Researcher: The target is the bacterial alkyl hydroperoxide reductase AhpD.

Target sequence: MSTFKVPTKDEVSEGNKAIFEKLEAGLGFVPNLYASFAHNETALGDYMALQNRKSTLKAKEREVINLVVSQVNECQYCLSAHTVLGRMNGFSDEQILEIRTGQASFDKKLDALAKFVKDATVNRSKPGRESVENLFSAGYSSANLVDIIMVIGDKIISNFIHGATQVPVDFPLAPELAEVAL

Starting minibinder: QDFEEAFEELLEKAKNAGPDDARKVLADFEELFQEFFEEHDDDDDDDDDEEFRRIALSYYLIIWRYVEELERRQ

The two are predicted to dock like this:
């Protein structure tokens, strides 16, 4: 039994309350995962600053990273949230399922990205040199590589928060992958 | 703004539907959203796309939460 409680707006600092109000305005609610950061005064704001930093990556590319990392880490919350965000960034359901396996056969540049991200995440920061070379050969720059790593780190934080706390998923549940092994 | 009015119409349709029809409204929403990408797929200009995605996300989640409420009452 987890004793972790999702804080309500009345239970958090004034700084966190302001962030909750912005999330309500932008999304229509405060996602439980973001609310979970609000047990201290600064973690939520710092995490959102990290997540919202200016990036050289397009929104589609960030969602590929989010889906791959979340599948490797088996985070149902983040898989569910990023399935919605993947759709909102133009991916079909079949494309999202494929991305979750660490590949994107429909787009050579995204395929190199998904494969690199899976390699880096599975191997805990030690991607093979081939996957790094393939990333650059597909057209990614050194600046892109730094931003890719920043997104991996961002999503690992969210995956770990959910894995440890098991707060209720408040997004449509992502489907299970087919029986074909990842 | 045409997409926002269409999204509001879908929300009202979901509010007036039974559980099975409300679920179909979500499918209609997803189809409308994909139509946007077909009309605005010019890769390099993200400002209008970002506002559209934010608005679309908000409406989608509102409709989805409403559908979940209906299905739970069954």
């Amino acid at each position: 039994m987890s004793t972790f409680k999702v804080p309500t707006k009345d239970e958090v600092s004034e700084g966190n309350k302001a962030i909750f109000e912005k999330l309500e305005a932008g999304l229509g609610f405060v996602p439980n995962l973001y609310a979970s950061f609000a047990h201290n005064e600064t973690a939520l704001g710092d995490y959102m600053a990290l997540q919202n930093r200016k990036s050289t990556l397009k929104a589609k590319e960030r969602e590929v990273i989010n889906l791959v990392v979340s599948q490797v880490n088996e985070c149902q919350y983040c898989l569910s949230a990023h399935t919605v965000l993947g759709r909102m960034n133009g991916f079909s359901d079949e494309q999202i399922l494929e991305i979750r396996t660490g590949q994107a056969s429909f787009d050579k540049k995204l395929d190199a990205l998904a494969k690199f991200v899976k390699d880096a995440t599975v191997n805990r920061s030690k991607p093979g040199r081939e996957s790094v070379e393939n990333l650059f050969s597909a057209g990614y720059s050194s600046a892109n590589l730094v931003d890719i790593i920043m997104v991996i780190g961002d999503k690992i934080i969210s995956n770990f928060i959910h894995g440890a706390t098991q707060v209720p998923v408040d997004f449509p549940l992502a489907p299970e992958l087919a029986e074909v092994a990842l | 703004q045409d997409f926002e009015e269409a999204f509001e119409e879908l929300l009202e349709k979901a509010k007036n539907a039974g559980p099975d029809d409300a679920r179909k409204v979500l499918a209609d929403f997803e189809e409308l959203f994909q139509e946007f990408f077909e009309e605005h797929d010019d890769d390099d200009d993200d400002d209008d796309d970002e506002e559209f995605r934010r608005i679309a996300l908000s409406y989608y989640l509102i409709i989805w939460r409403y559908v979940e409420e209906l299905e739970r009452r069954q």

Modeller: All structures and outcomes here are computed predictions, untested by experiment.

Researcher: What does E30K do in the binder's second helix?

Modeller: Predicted affinity falls. Glu30 forms a salt bridge with target Arg87, though it also lies near the like-charged target Asp93. The lysine design cannot be placed reliably, so I can only infer that facing Arg87 with a positive charge costs more than it gains near Asp93.

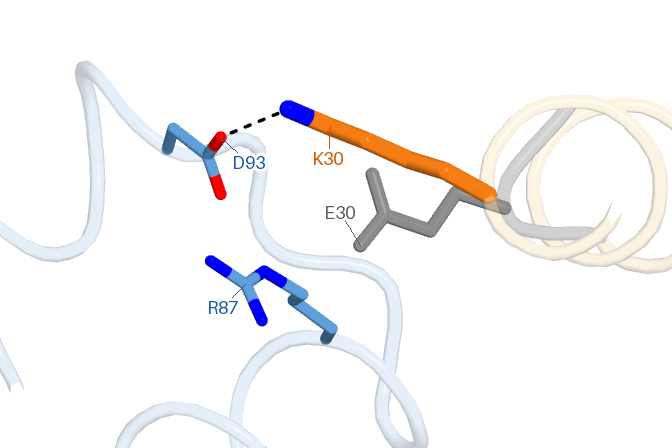
E30K beside target Arg87 and Asp93, with the old side chain gray, the new one orange and target residues blue. In every panel, a dashed line is a polar contact in that particular model; the text goes by what most predictions agree on, which may be fewer bonds.

Researcher: And D44Q, in the binder's loop?

Modeller: It comes out level with the start, which stays the best design so far. Asp44 only grazes target Lys58, and glutamine holds no lasting contact. A salt bridge appears between binder Asp42 and target Lys60, without net benefit.

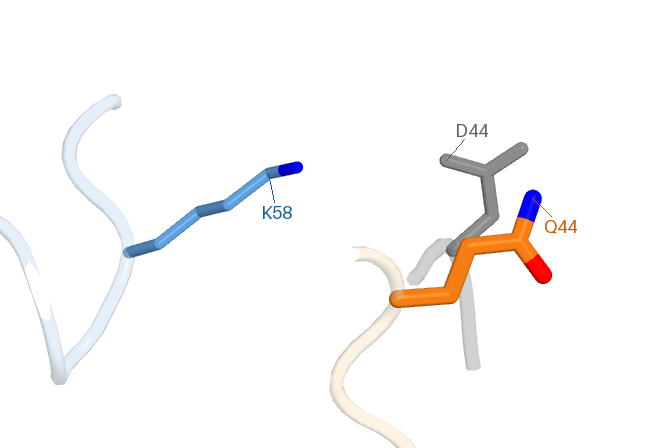
D44Q near target Lys58.

Researcher: What about R54K/R65H in the third helix?

Modeller: Predicted affinity is about unchanged, so neither swap is kept. Lys54 loses arginine's faint touch on target Gly26. His65 rests against target Phe29, as arginine does, and adds packing and a backbone hydrogen bond with target Asp170. Meanwhile, binder Tyr60 loses its hydrogen bond to target Arg87, so gains and losses may cancel.

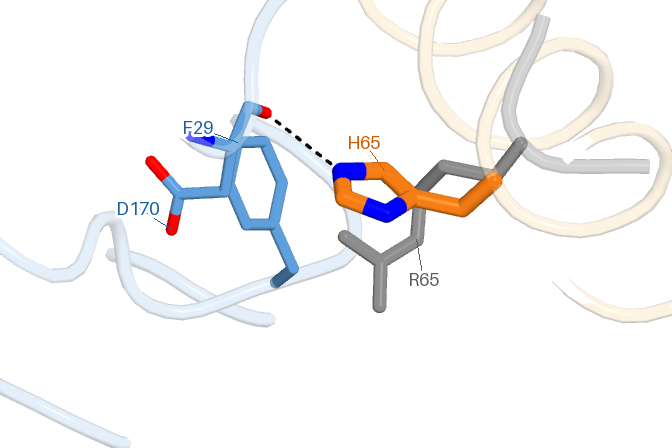
R65H with target Phe29 and Asp170.

Researcher: How does L57E fare, on the same helix?

Modeller: It underperforms badly in silico. Leu57 sits against target Leu27, Leu85 and Met88, a hydrophobic patch. Glutamate yields no dependable arrangement of the complex, probably because burying a charge there strips away its water without supplying a partner.

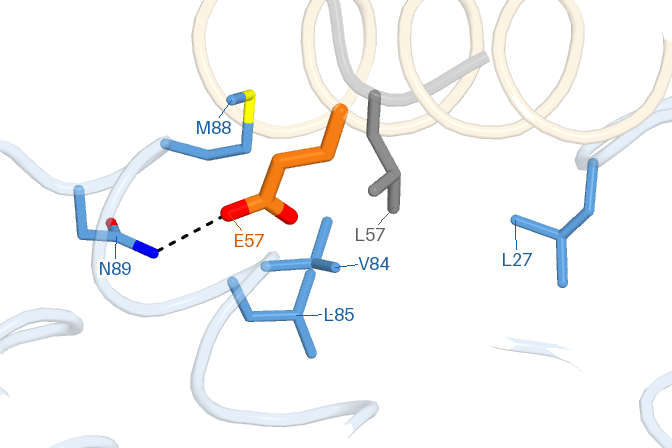
L57E among target Leu27, Val84, Leu85, Met88 and Asn89.

Researcher: And exchanging aromatics further along, with W64F?

Modeller: That design comes out behind in the prediction. Trp64 lies across target Asp170, Phe171 and Pro172. Where phenylalanine would sit is uncertain, but its smaller ring plausibly covers less of that loop.

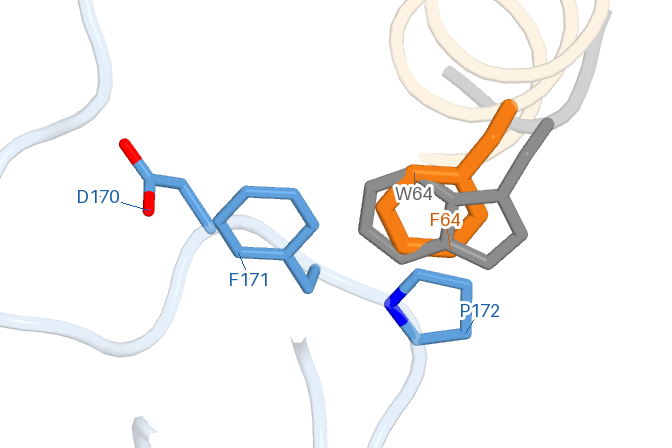
W64F with target Asp170, Phe171 and Pro172.

Researcher: What happens next door with R65L?

Modeller: Predicted affinity falls steeply. Arg65 leans on target Phe29, and the leucine design finds no convincing placement. Since histidine is tolerated in the earlier pair, this position may need a polar side chain that can lie against a ring and also suit nearby target Asp170.

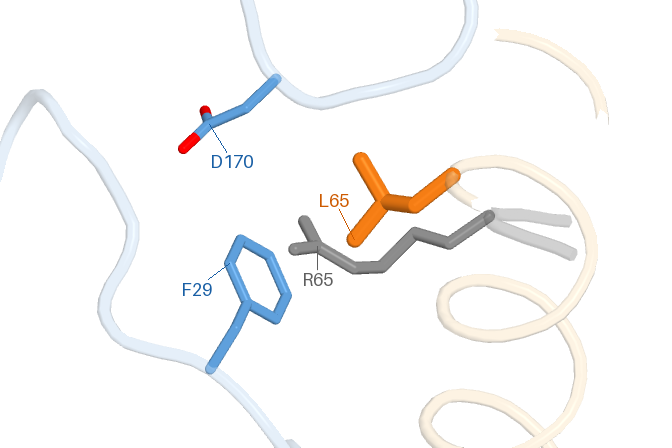
R65L with target Phe29 and Asp170.

Researcher: What about F37L/L61V, spanning the second and third helices?

Modeller: The pair underperforms the start in silico. Phe37 contacts target Met88, Asn89 and Gly90, while Leu61 meets target Phe29 and Phe171. Both swaps shrink hydrophobic side chains and may loosen the fit, but the new geometry is unreliable and neither can be blamed alone.

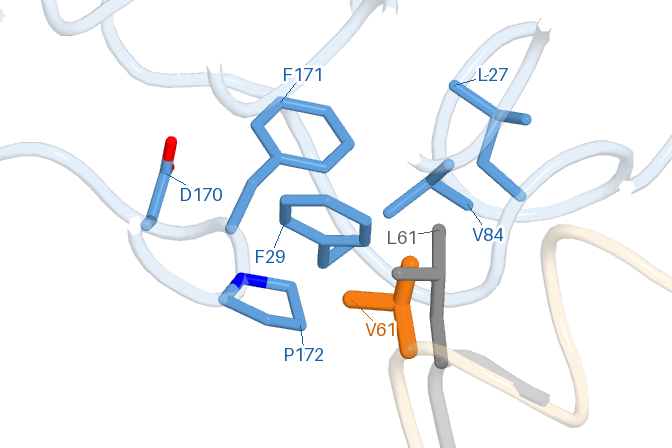
L61V amid target residues including Phe29 and Phe171.

Researcher: And F33A, in the second helix?

Modeller: Predicted affinity rises, making this the best design so far. Phe33 presses against target Arg87 and Met88, whereas alanine just brushes Met88. Reduced contact doesn't itself explain a gain; perhaps the large ring crowds this part of the interface.

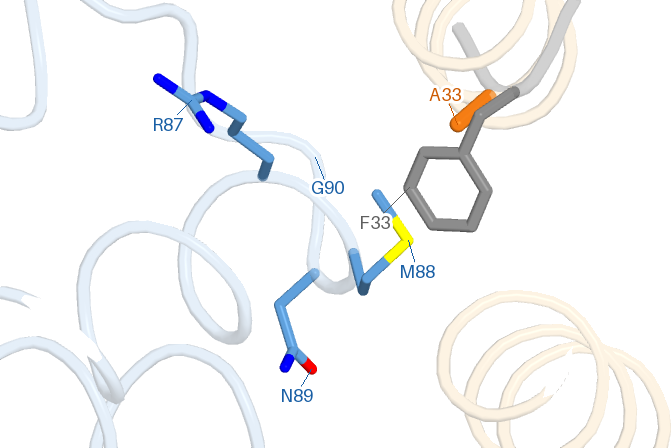
F33A with target Arg87, Met88, Asn89 and Gly90.

Researcher: With Ala33 in place, what does S58K do in the third helix?

Modeller: It comes out ahead in the prediction and is kept too. Serine hydrogen-bonds to the backbone of target Gly26. Lysine bonds to the backbone of target Ala25 instead and lies along Gly26 and Leu27. Its long carbon chain seems to add packing while its tip keeps a polar anchor.

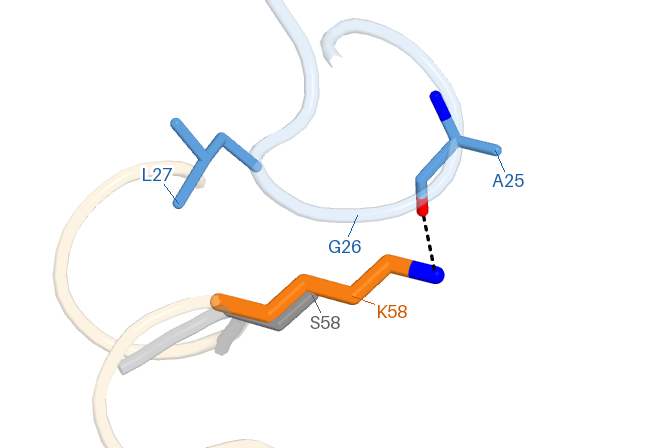
S58K with target Ala25, Gly26 and Leu27.

Researcher: What if that lysine then becomes leucine, K58L?

Modeller: The design falls far behind in the prediction, so lysine stays. Leucine retains only the contact with target Leu27, and its side chain cannot hydrogen-bond. The binder shifts, forming new polar contacts elsewhere, while its Phe37 leaves target Gly90 and its Arg53 loses packing against target Met88 and Asn89. The polar anchor may help hold the binder in register.

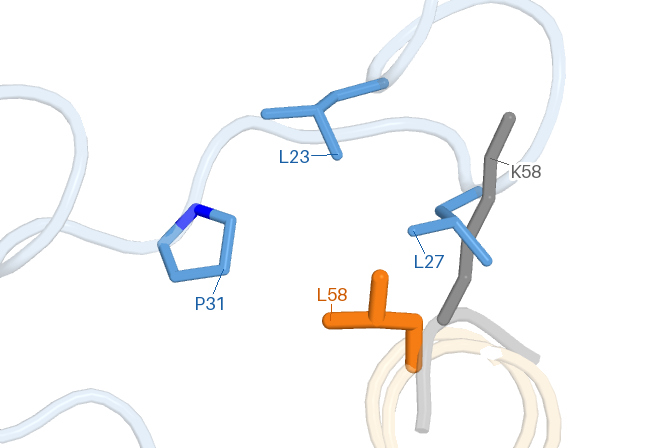
K58L near target Leu23, Leu27 and Pro31, with the old binder laid onto the new pose.

Researcher: How does L61F do?

Modeller: Predicted affinity falls. Phenylalanine keeps leucine's contacts with target Phe29 and Phe171 and also reaches target Leu27 and Val84, but binder Lys58 loses its hold on Leu27. The larger ring may displace a useful neighbour, so touching more residues need not help.

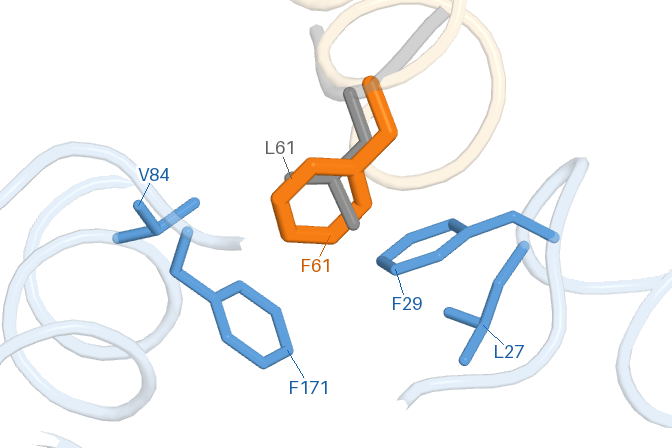
L61F with target Leu27, Phe29, Val84 and Phe171.

Researcher: And D44Y/Y60V, in the loop and third helix?

Modeller: Together they underperform by a wide margin in silico. In the best design so far, Asp44 forms a salt bridge with target Lys58; tyrosine there finds no stable partner. Tyr60 covers target Val84 and Met88 and hydrogen-bonds to Arg87, while valine reaches only Met88. Binder Phe29 also loses contact with target Met88. Given the neutral D44Q, I suspect Y60V, but this design doesn't isolate it.

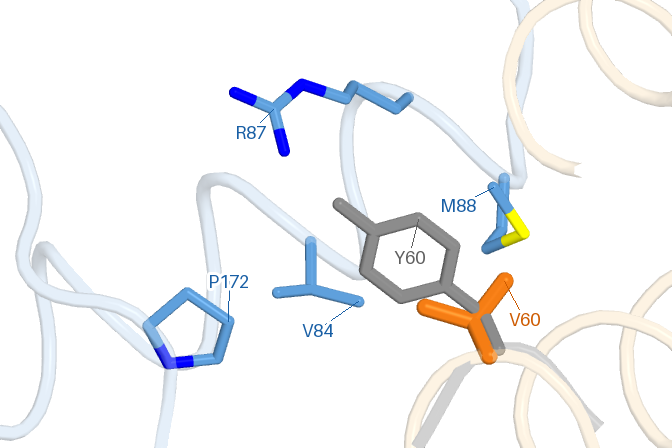
Y60V with target Val84, Arg87, Met88 and Pro172.

Researcher: What does D44N do alone?

Modeller: Predicted affinity holds steady, and Asp44 stays. Asparagine is similar in shape but uncharged, and the salt bridge to target Lys58 disappears at no evident cost.

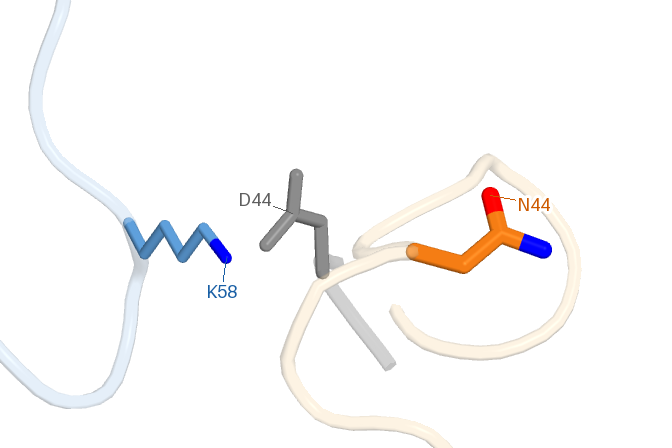
D44N near target Lys58.

Researcher: What about W64L?

Modeller: It comes out far behind in the prediction. Leucine keeps target Pro172 but loses Asp170 and Phe171, and binder Arg53 stops packing against target Met88 and Asn89. Together with W64F, this suggests that the target loop favors tryptophan's broad, flat surface.

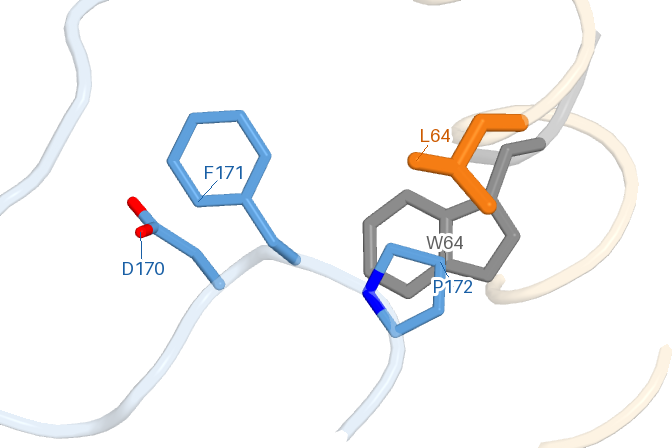
W64L with target Asp170, Phe171 and Pro172.

Researcher: And D44A?

Modeller: The prediction is essentially a tie, so the swap is not kept. Alanine also gives up the salt bridge to target Lys58. That pairing probably contributes little, as is common for charges on flexible, water-exposed loops.

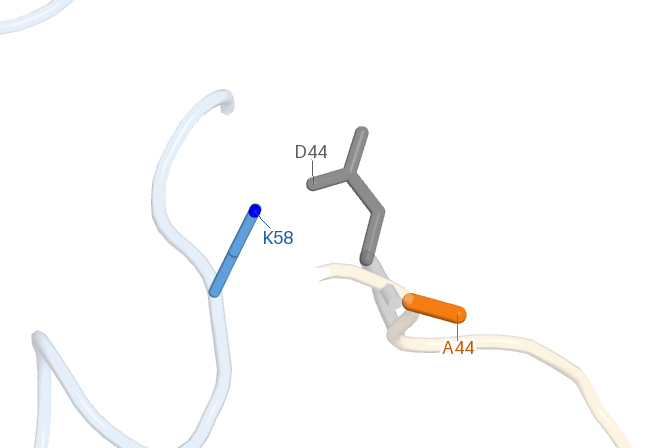
D44A near target Lys58.

Researcher: How does E30F/I63A fare, in the second and third helices?

Modeller: It outperforms the best design so far in silico, and both swaps are carried forward. Phe30 gives up the salt bridge to target Arg87 but packs against Arg87 and Met88, and removes the like charge near target Asp93. Position 63 has no persistent target contact before or after. Binder Ala33 and Ala56 settle onto target Met88 as binder Phe29 and Phe37 leave it, and binder Tyr60 reaches target Pro172. Phe30 offers the more direct explanation, but Ala63 could alter how the helices pack, so the credit belongs to the pair.

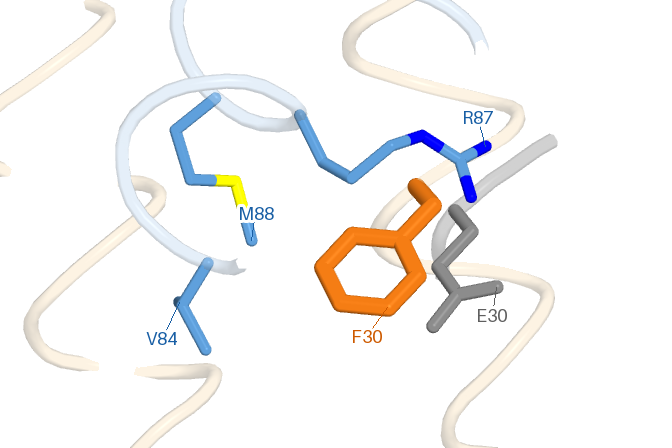
E30F with target Val84, Arg87 and Met88.

Researcher: From there, what does A33G do?

Modeller: Predicted affinity falls sharply, so alanine stays. Its methyl group now nestles against target Met88, and glycine loses that contact. Binder Phe37 regains Met88, but binder Ala56 loses it and binder Arg53 leaves target Ala59. Glycine probably leaves a gap and may also destabilize the helix.

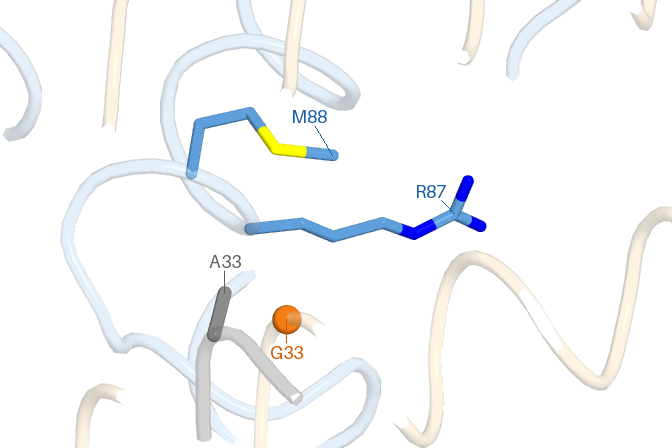
A33G with target Arg87 and Met88.

Researcher: Which design is best overall?

Modeller: The one carrying E30F/F33A/S58K/I63A, which comes out far ahead of the start in the prediction and has a confidently modelled interface.

Final sequence: QDFEEAFEELLEKAKNAGPDDARKVLADFFELAQEFFEEHDDDDDDDDDEEFRRIALKYYLIAWRYVEELERRQ

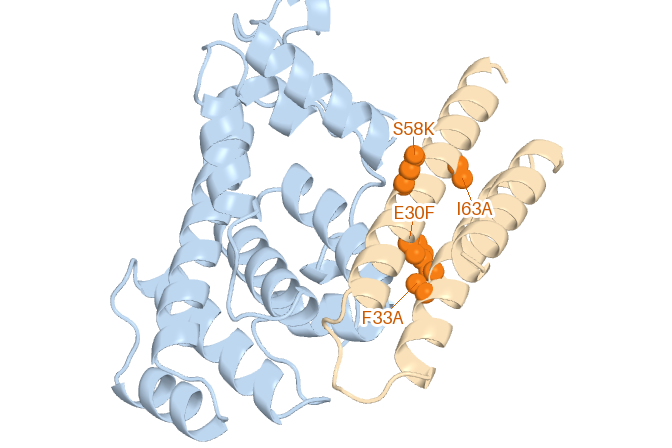
The whole final complex, with the target pale blue, the binder pale orange and side chains that differ from the start as orange spheres.

Researcher: What does this target want from a binder?

Modeller: The predictions favor a hydrophobic face on the binder's third helix: Leu57 on target Leu27 and Leu85, a medium-sized Leu61 on target Phe29 and Phe171, and a broad Trp64 across target Asp170 to Pro172. Binder Tyr60 probably belongs with them, though it is changed only in a pair.

Around that face, they favor side chains that combine packing with polarity: binder Lys58 reaching the backbone of target Ala25, and arginine, or perhaps histidine, at binder position 65. Binder Arg53 hydrogen-bonds to target Asn89, but no swap tests it. On the second helix, they favor a small Ala33 against target Met88 and, at least alongside Ala63, an aromatic Phe30 against target Arg87 and Met88.

In the binder, the predictions argue against glutamate at 57, lysine at 30, leucine at 58 or 65, phenylalanine at 61, smaller side chains at 64, and either glycine or a bulky ring at 33. Loop position 44 appears to matter little, despite its salt bridge.